# Shaping a minibinder for a HIT family protein from Devosia

The binder covers an exposed strand edge on this Devosia HIT family protein, together with a hydrophobic patch beside it. Arginine and lysine side chains sit around the rim.

Target sequence: MTEPGCRFCRANGLLSDSVILETRHFYLLPSLDPTLQRAGMIVPHRHSENPFEMTPEEWADFGPALAASREHFAALEPDGYTLGWNVGAVGGQNVFHTHLHIIPRFAGEPLEGKGIRYAFKQQRVGT

Starting binder, 64 residues: DEDELLEIVIIFDGADASEEQVRRFAARLVEAMLSSEPYSRPVYMEIERDDGGRYFATLRFRAR

Co-folded model of the target and the binder:
Amino acid sequence: MTEPGCRFCRANGLLSDSVILETRHFYLLPSLDPTLQRAGMIVPHRHSENPFEMTPEEWADFGPALAASREHFAALEPDGYTLGWNVGAVGGQNVFHTHLHIIPRFAGEPLEGKGIRYAFKQQRVGT
Amino acid sequence: DEDELLEIVIIFDGADASEEQVRRFAARLVEAMLSSEPYSRPVYMEIERDDGGRYFATLRFRAR
Repeated sequence: MTEPGCRFCRANGLLSDSVILETRHFYLLPSLDPTLQRAGMIVPHRHSENPFEMTPEEWADFGPALAASREHFAALEPDGYTLGWNVGAVGGQNVFHTHLHIIPRFAGEPLEGKGIRYAFKQQRVGT
Repeated sequence: DEDELLEIVIIFDGADASEEQVRRFAARLVEAMLSSEPYSRPVYMEIERDDGGRYFATLRFRAR
């Protein structure tokens, strides 16, 4: 299903970056923040507004989609990954299409060990 | 020496989801992770509330 004006519904043609890969139910998109060159978003093809609406078919494809996305980042040799869904008002008011952030993590980075929750707390206060 | 860690965070407030809905979602997520990824059972699963009334459900998995 495509929602008019939705940036993440691919049929609307509003994405400026190339889709990196896709599976049956998801696609991997680079982070839209130009300063986050090593992050991405795993996005369902079907328009939905939160991850609680995920269908059994999407759940069956979730592991494959995550594996393909991790394989894409594997050349960077990350020490781990932080993933996150934002459900509701935080950061999602402008884009009502479910998306899962995927952030490869590296030892010694500025936010090492703090997870995406800490970063969101800092950004919310500053924005 | 250490296995790769994967952390998954679900950020929500009470108007958008109940804690029970998030726990059910987390159970489905764990199922999906264990059936198709090289991760063990999560070594951490908690739901915390911040001062602003948002909840953070965090799961941590080890790869191998």

The binder's first strand pairs with the backbone of target Tyr81, Leu83, Trp85 and Val87, while its helix lies across target Phe52, Trp59, Phe62 and Leu66. Every binding verdict here, like every structure, comes from computation rather than measurement. Each variant carries mutations in the binder and is compared with the working design, the best so far.

## Variant 1

Would alanine in place of Ile10, Leu29 and Glu48, with methionine in place of Phe12, likely compromise the binder's hold?

Result: Yes, likely severely, so the starting design stays. No reliable pose emerges. Leu29 had rested against target Trp59, Phe62 and Trp85, and Glu48 had formed a salt bridge with target Arg117. Alanine offers neither the bulk nor the charge, which may explain the loss.

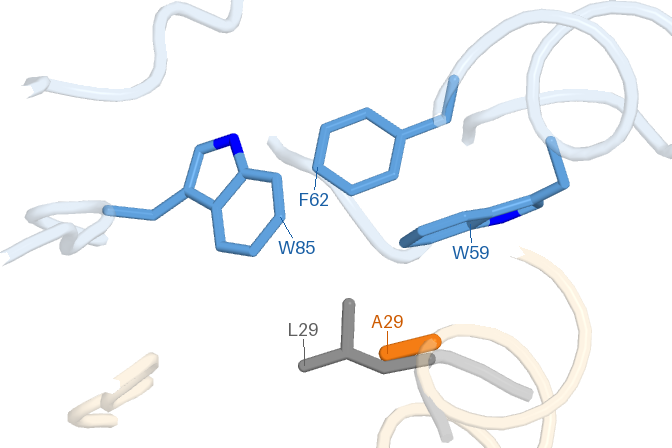
Alanine (orange) in place of Leu29 (gray), with target Trp59, Phe62 and Trp85 (blue). In every panel, a dashed line is a polar contact in that particular model; some don't hold up in repeat predictions, and the text doesn't count them.

## Variant 2

What is the predicted effect on binding of leucine in place of Ile11 and methionine in place of Gln21?

Result: Negative, so neither is kept. Leu11 preserves the backbone hydrogen bonds to target Trp85 and Val87 but loses isoleucine's contact with target Phe120. Met21 gains target Phe52, while binder Ala17 and Val22 let go of it. Isoleucine, branched near the backbone, may suit this strand better.

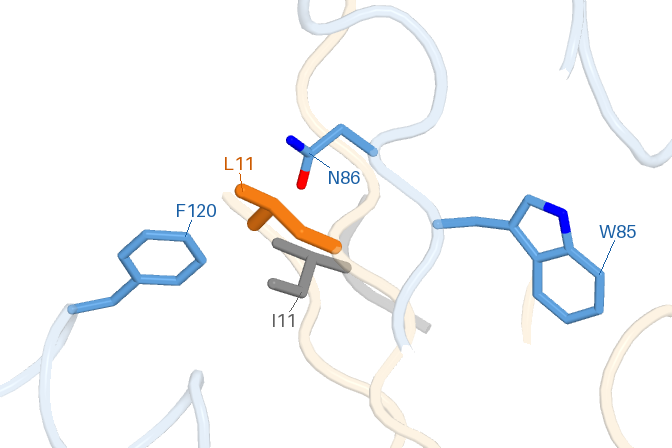
Leucine in place of Ile11, with target Trp85, Asn86 and Phe120.

## Variant 3

With isoleucine in place of Pro38 and leucine in place of Pro42, is predicted binding tighter or looser than the working design's?

Result: Tighter, and both mutations carry forward. In the binder's loop, Pro38 only grazed target Arg70, whereas Ile38 settles against target Ala67. Position 42, in the second strand, makes no lasting contact either way. The new hydrophobic contact may help, as may ridding a strand of proline.

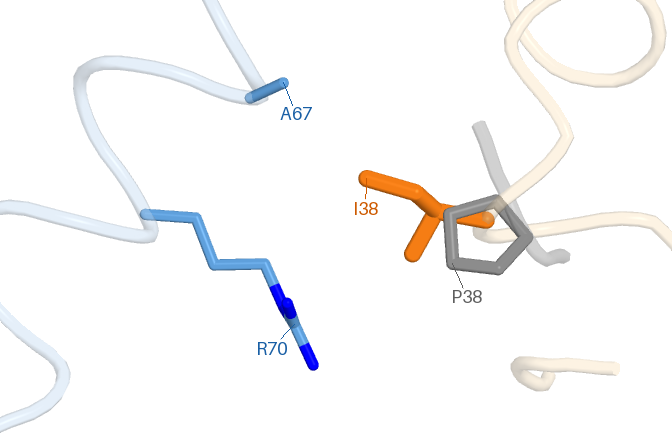
Isoleucine in place of Pro38, with target Ala67 and Arg70.

## Variant 4

Would glycine in place of Ala17 and Arg28, isoleucine in place of Phe25 and threonine in place of Leu29 likely weaken the hold?

Result: Yes, probably by a lot; none is kept. The variant cannot be placed confidently. The original residues together covered target Pro51, Phe52, Trp59, Phe62 and Trp85. Smaller replacements probably leave that patch poorly covered, and Gly28 may destabilize the binder's helix.

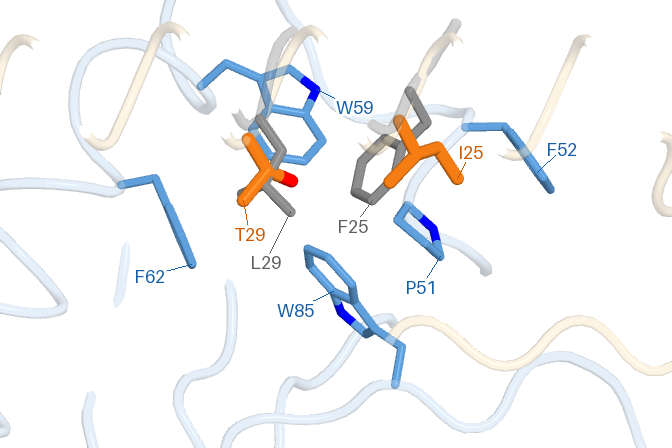
Isoleucine in place of Phe25 and threonine in place of Leu29, with target Phe52, Trp59 and Trp85.

## Variant 5

What is the predicted effect of glutamine in place of Glu4, phenylalanine in place of Ile8, leucine in place of Ile10 and glutamate in place of Tyr39?

Result: Positive, and all four join the working design. Phe8 retains target Leu83 and Trp85 and also reaches Phe62 and Leu66. Leu10 nestles against target Phe52, Trp85 and Val87, where isoleucine made only glancing contact.

Gln4 trades a salt bridge with target Arg70 for hydrogen bonds to that residue and the target's Pro78 backbone. Glu39 gives up tyrosine's contacts with target Leu66 and Arg70. Fuller hydrophobic packing plausibly outweighs these losses, though no mutation is tested alone.

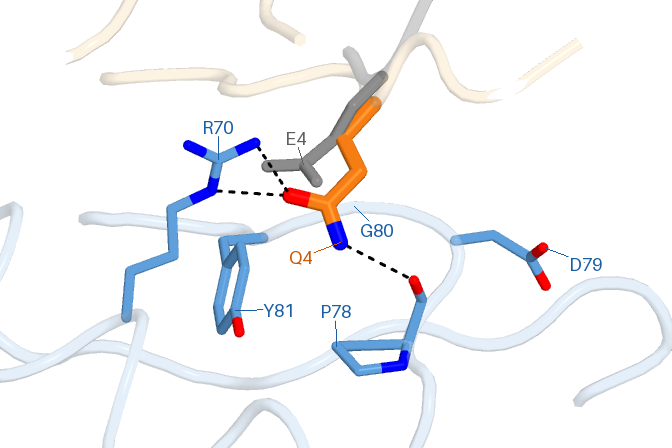
Glutamine in place of Glu4, with target Arg70, Pro78, Asp79 and Gly80.

## Variant 6

Is predicted binding tighter or looser with phenylalanine in place of Glu7 and Arg28, valine in place of Leu29 and isoleucine in place of Arg64?

Result: Far looser, and the working design stands. Phe7 touches target Leu66 and Leu83, but its backbone no longer pairs with target Tyr81 and Leu83. Val29 exchanges target Phe62 for Trp85, Phe28 stays on target Trp59, and Ile64 loses a backbone hydrogen bond to target Arg70. Disrupted strand pairing is a plausible cause.

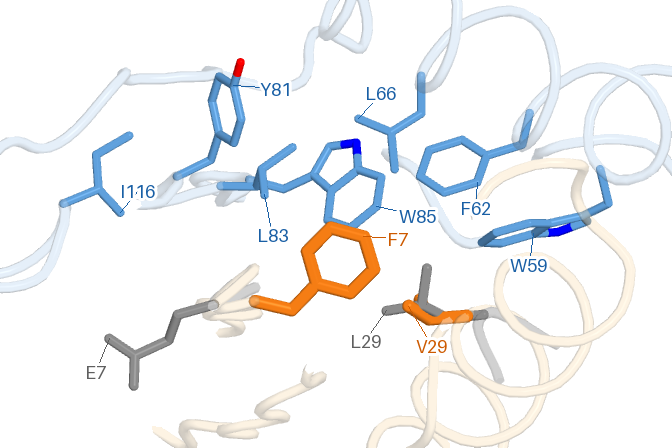
Phenylalanine in place of Glu7 and valine in place of Leu29, with target Trp59, Tyr81 and Leu83.

## Variant 7

Would valine in place of Leu6, aspartate in place of Ala32 and Arg64, and glutamate in place of Asp50 likely compromise the hold?

Result: Yes, likely greatly, so all are dropped. Asp32 loses target Phe62 and puts a charge against target Trp59, probably a costly setting for a carboxylate. Val6 only brushes target Tyr81, Asp64 loses the hydrogen bond to target Arg70, and position 50 remains marginal.

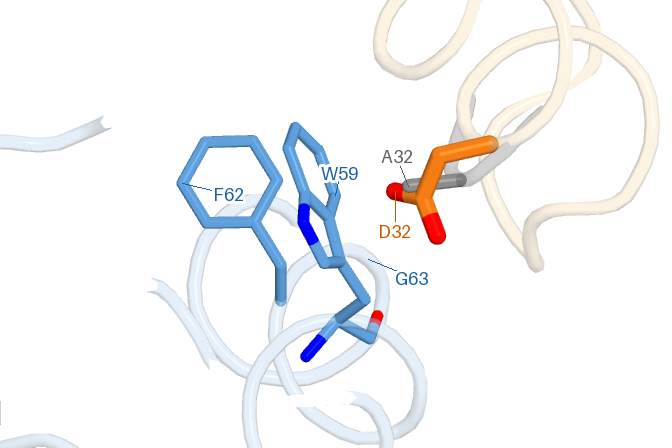
Aspartate in place of Ala32, with target Trp59, Phe62 and Gly63.

## Variant 8

What is the computed effect on binding of tyrosine in place of Leu5 and methionine in place of Phe8?

Result: Negative; neither carries forward. Phe8 spanned target Phe62, Leu66, Leu83 and Trp85, but Met8 keeps only Leu83. A flexible chain probably fills this space less well than a broad ring. Tyr5 also loses a backbone hydrogen bond to target Asp79, so the cost may be shared.

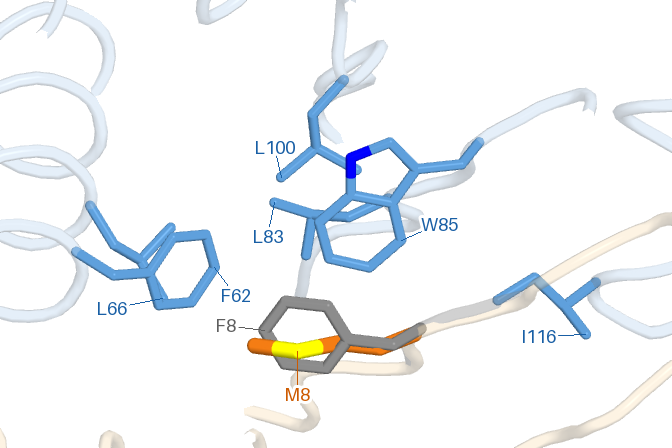
Methionine in place of Phe8, with target Phe62, Leu66, Leu83 and Trp85.

## Variant 9

Is modelled binding tighter or looser with methionine in place of Phe8, isoleucine in place of Phe25, phenylalanine in place of Leu29 and glutamate in place of Phe56?

Result: Much looser, and the variant is discarded. Met8 again misses target Phe62 and Leu66, Phe29 leaves target Trp59, and binder Val9 and Leu10 lose contacts too. Ile25 keeps its position's partners, and Glu56 swaps packing against target Arg117 for a salt bridge with Lys121. That bridge apparently cannot offset the rearranged core.

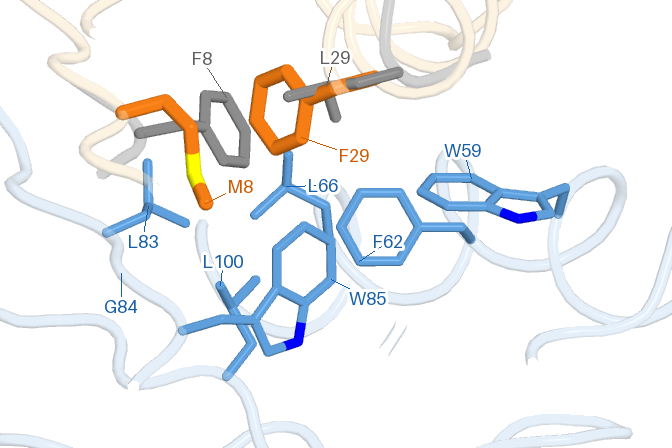
Methionine in place of Phe8 and phenylalanine in place of Leu29, with target Trp59, Phe62 and Trp85.

## Variant 10

Would isoleucine in place of Leu10 and arginine in place of Met33 likely loosen the hold?

Result: Yes, probably sharply; neither is kept. Ile10 holds target Trp85 but loses Phe52 and Val87, suggesting that the branch point matters even at equal size. Arg33 abandons methionine's contact with target Leu66, a nonpolar partner ill suited to a charge.

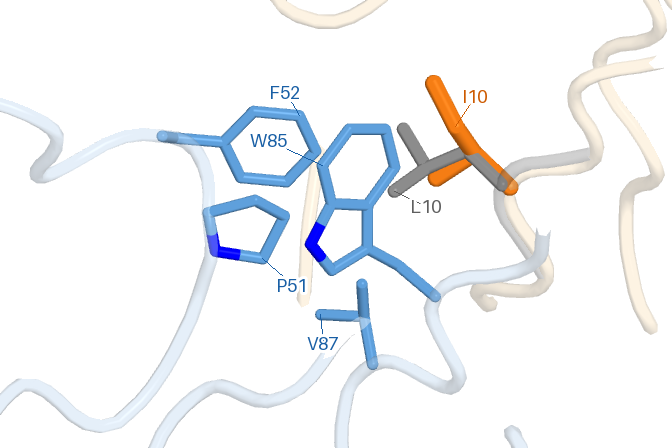
Isoleucine in place of Leu10, with target Phe52, Trp85 and Val87.

## Variant 11

What is the predicted effect of phenylalanine in place of Leu10 and Ala32, threonine in place of Glu37 and tryptophan in place of Glu48?

Result: Negative, leaving the working design unchanged. Phe10 retains only target Trp85. Phe32 adds target Gly63, but binder Leu29, Met33 and Ser36 lose contacts, as though the ring props the helix away. Thr37 leaves target Ala67, and Trp48 forfeits the salt bridge to target Arg117.

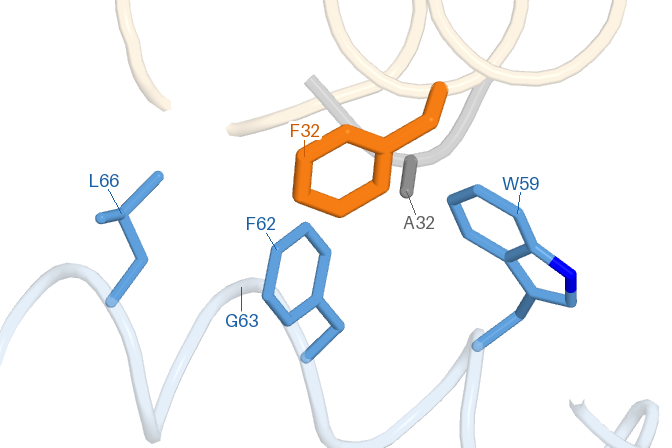
Phenylalanine in place of Ala32, with target Trp59, Phe62 and Gly63.

## Variant 12

Is predicted binding tighter or looser with tyrosine in place of Glu7, glutamate in place of Leu10, aspartate in place of Phe56 and glutamine in place of Arg64?

Result: Far looser, so none is adopted. The binder shifts and its strand pairs in a new register, with Tyr7 losing its backbone bonds. Glu10 leaves the hydrophobic patch and bonds to the backbone of target Ile116 and Arg117; avoiding a buried charge may drive the slip. Asp56 gains a salt bridge to target Arg117, while binder Gln4 and Gln64 lose their bonds to target Arg70.

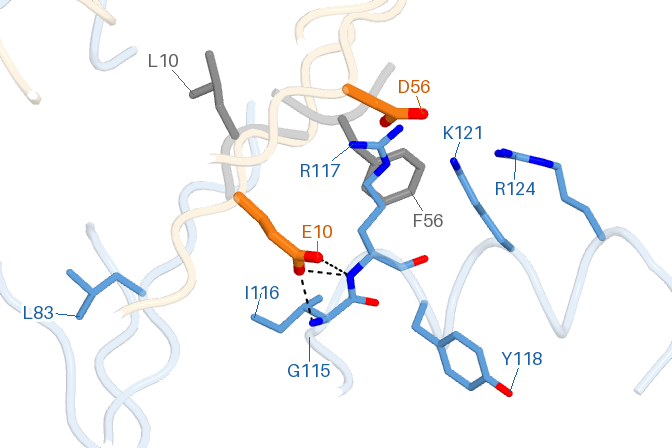
Glutamate in place of Leu10 and aspartate in place of Phe56, with target Leu83, Ile116 and Arg117.

## Variant 13

Would phenylalanine in place of Leu6, valine in place of Ala32, leucine in place of Ser36 and glutamine in place of Glu48 likely compromise the hold?

Result: Yes, it likely weakens, and the working design stays. The larger residues keep their partners, and Phe6 adds target Arg70, yet binder Phe8 loses target Phe62 and binder Leu10 loses target Val87. Crowding may contribute, as may neutral Gln48's loss of the salt bridge with target Arg117.

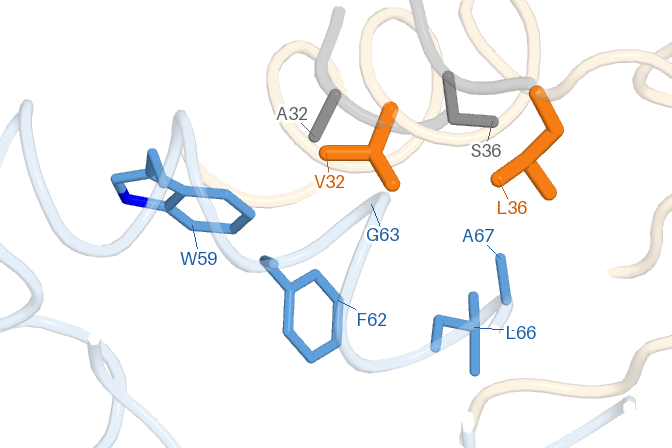
Valine in place of Ala32 and leucine in place of Ser36, with target Trp59, Phe62 and Gly63.

## Variant 14

What is the expected effect of isoleucine in place of Leu6, serine in place of Asp16, glutamate in place of Gln21 and glutamine in place of Leu34?

Result: Neutral, and none is retained. Ile6 eases off target Tyr81 and Glu21 off target Phe52, while positions 16 and 34 had little or no contact to lose. These positions appear fairly tolerant.

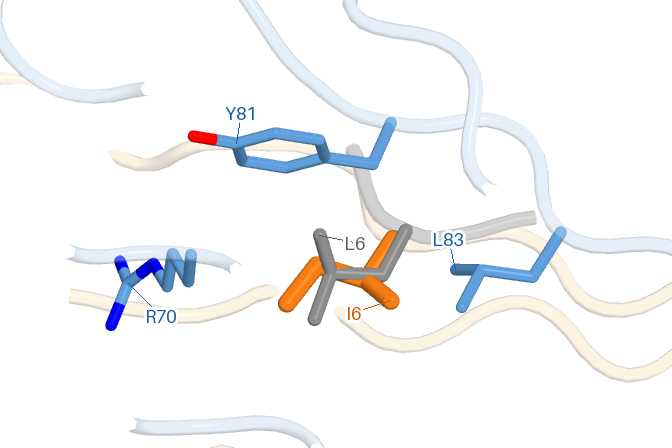
Isoleucine in place of Leu6, with target Arg70, Tyr81 and Leu83.

## Variant 15

Is modelled binding tighter or looser with proline in place of Phe8, methionine in place of Phe25, tyrosine in place of Leu29 and serine in place of Glu37?

Result: Much looser, so all are discarded. With no dependable pose, the new contacts are unknown. Phe8, Phe25 and Leu29 had covered much of the target's hydrophobic patch, and Glu37 had touched target Ala67. Proline also lacks a backbone amide hydrogen and probably distorts the pairing strand.

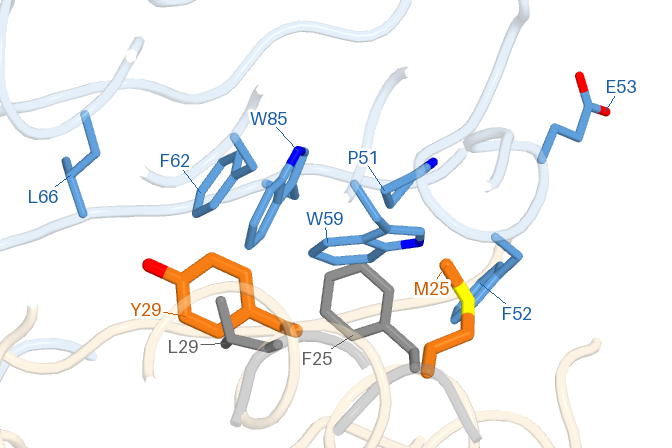
Tyrosine in place of Leu29 and methionine in place of Phe25, overlaid on the earlier design's pose, with target Phe52, Trp59 and Trp85.

## Variant 16

Would tyrosine in place of Leu6 and proline in place of Asp50 likely weaken the hold?

Result: Unlikely; it probably stays about the same, and neither is kept. Tyr6 retains target Tyr81, adds Leu66 and Leu83, and hydrogen bonds to target Arg70. Pro50 loses only a faint touch on target Lys121. The contacts do not explain the lack of improvement.

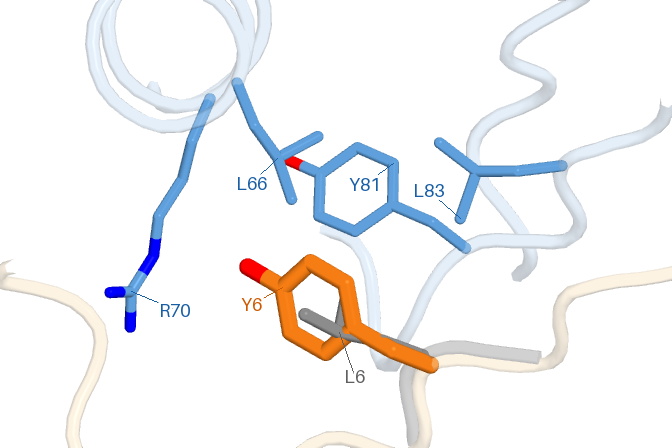
Tyrosine in place of Leu6, with target Leu66, Arg70, Tyr81 and Leu83.

## Variant 17

What is the predicted effect of isoleucine in place of Leu6 and Val30, valine in place of Asp16 and proline in place of Glu37?

Result: Neutral, so the working design stands. Pro37 adds target Gly63 and Pro64 to its Ala67 contact; the other mutated residues make little or no contact. Binder Phe12 and Asp13 gain contacts, while Phe8 and Val9 lose theirs with target Trp85, and Leu10 with target Phe52. Gains and losses may cancel.

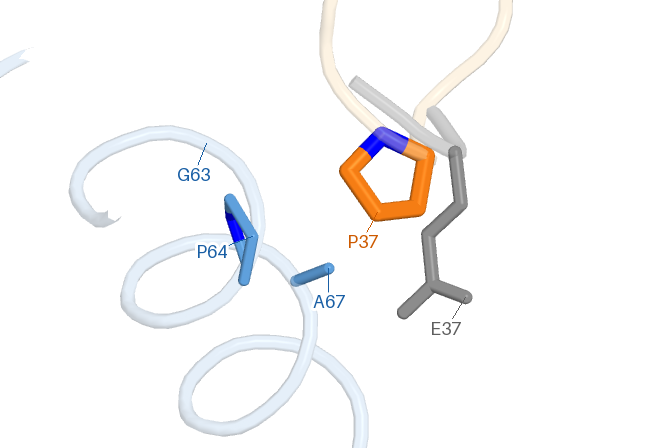
Proline in place of Glu37, with target Gly63, Pro64 and Ala67.

## What this target wants from a binder

The best design is variant 5, which carries Gln4, Phe8, Leu10 and Glu39, plus Ile38 and Leu42 from variant 3. It has a confidently modelled interface and is predicted to bind far better than the start.

Final binder: DEDQLLEFVLIFDGADASEEQVRRFAARLVEAMLSSEIESRLVYMEIERDDGGRYFATLRFRAR

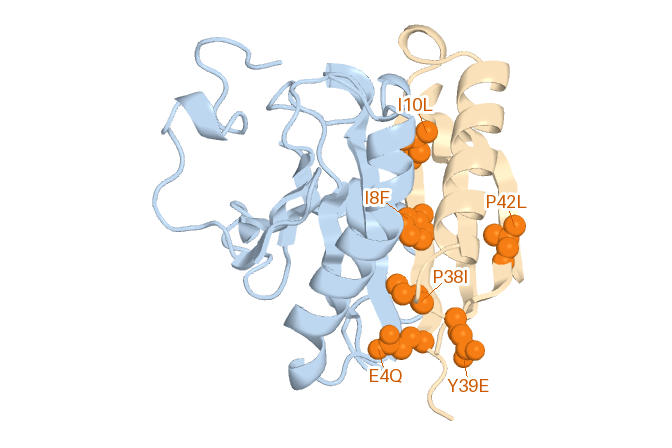
The final complex, with the target pale blue, the binder pale orange and side chains changed from the start as orange spheres.

The predictions favor a binder strand whose backbone at positions 5, 7, 9 and 11 pairs with the target's edge from Asp79 to Val87. Along it, they favor an aromatic ring at 8 and leucine at 10 for the hydrophobic patch, and isoleucine at 11 facing target Phe120.

On the binder's helix, they favor hydrophobic Phe25, Leu29 and Met33 with a small Ala32. At the rim, they favor nonpolar Ile38 beside target Ala67 and acidic Glu48 opposite target Arg117. Binder positions 6, 16 and 34 look more permissive.

They disfavor charges at binder positions 10, 32 and 33, extra bulk at 32, smaller or aromatic residues at 29, and proline in the pairing strand. Because every variant combines mutations, each of these preferences remains an inference.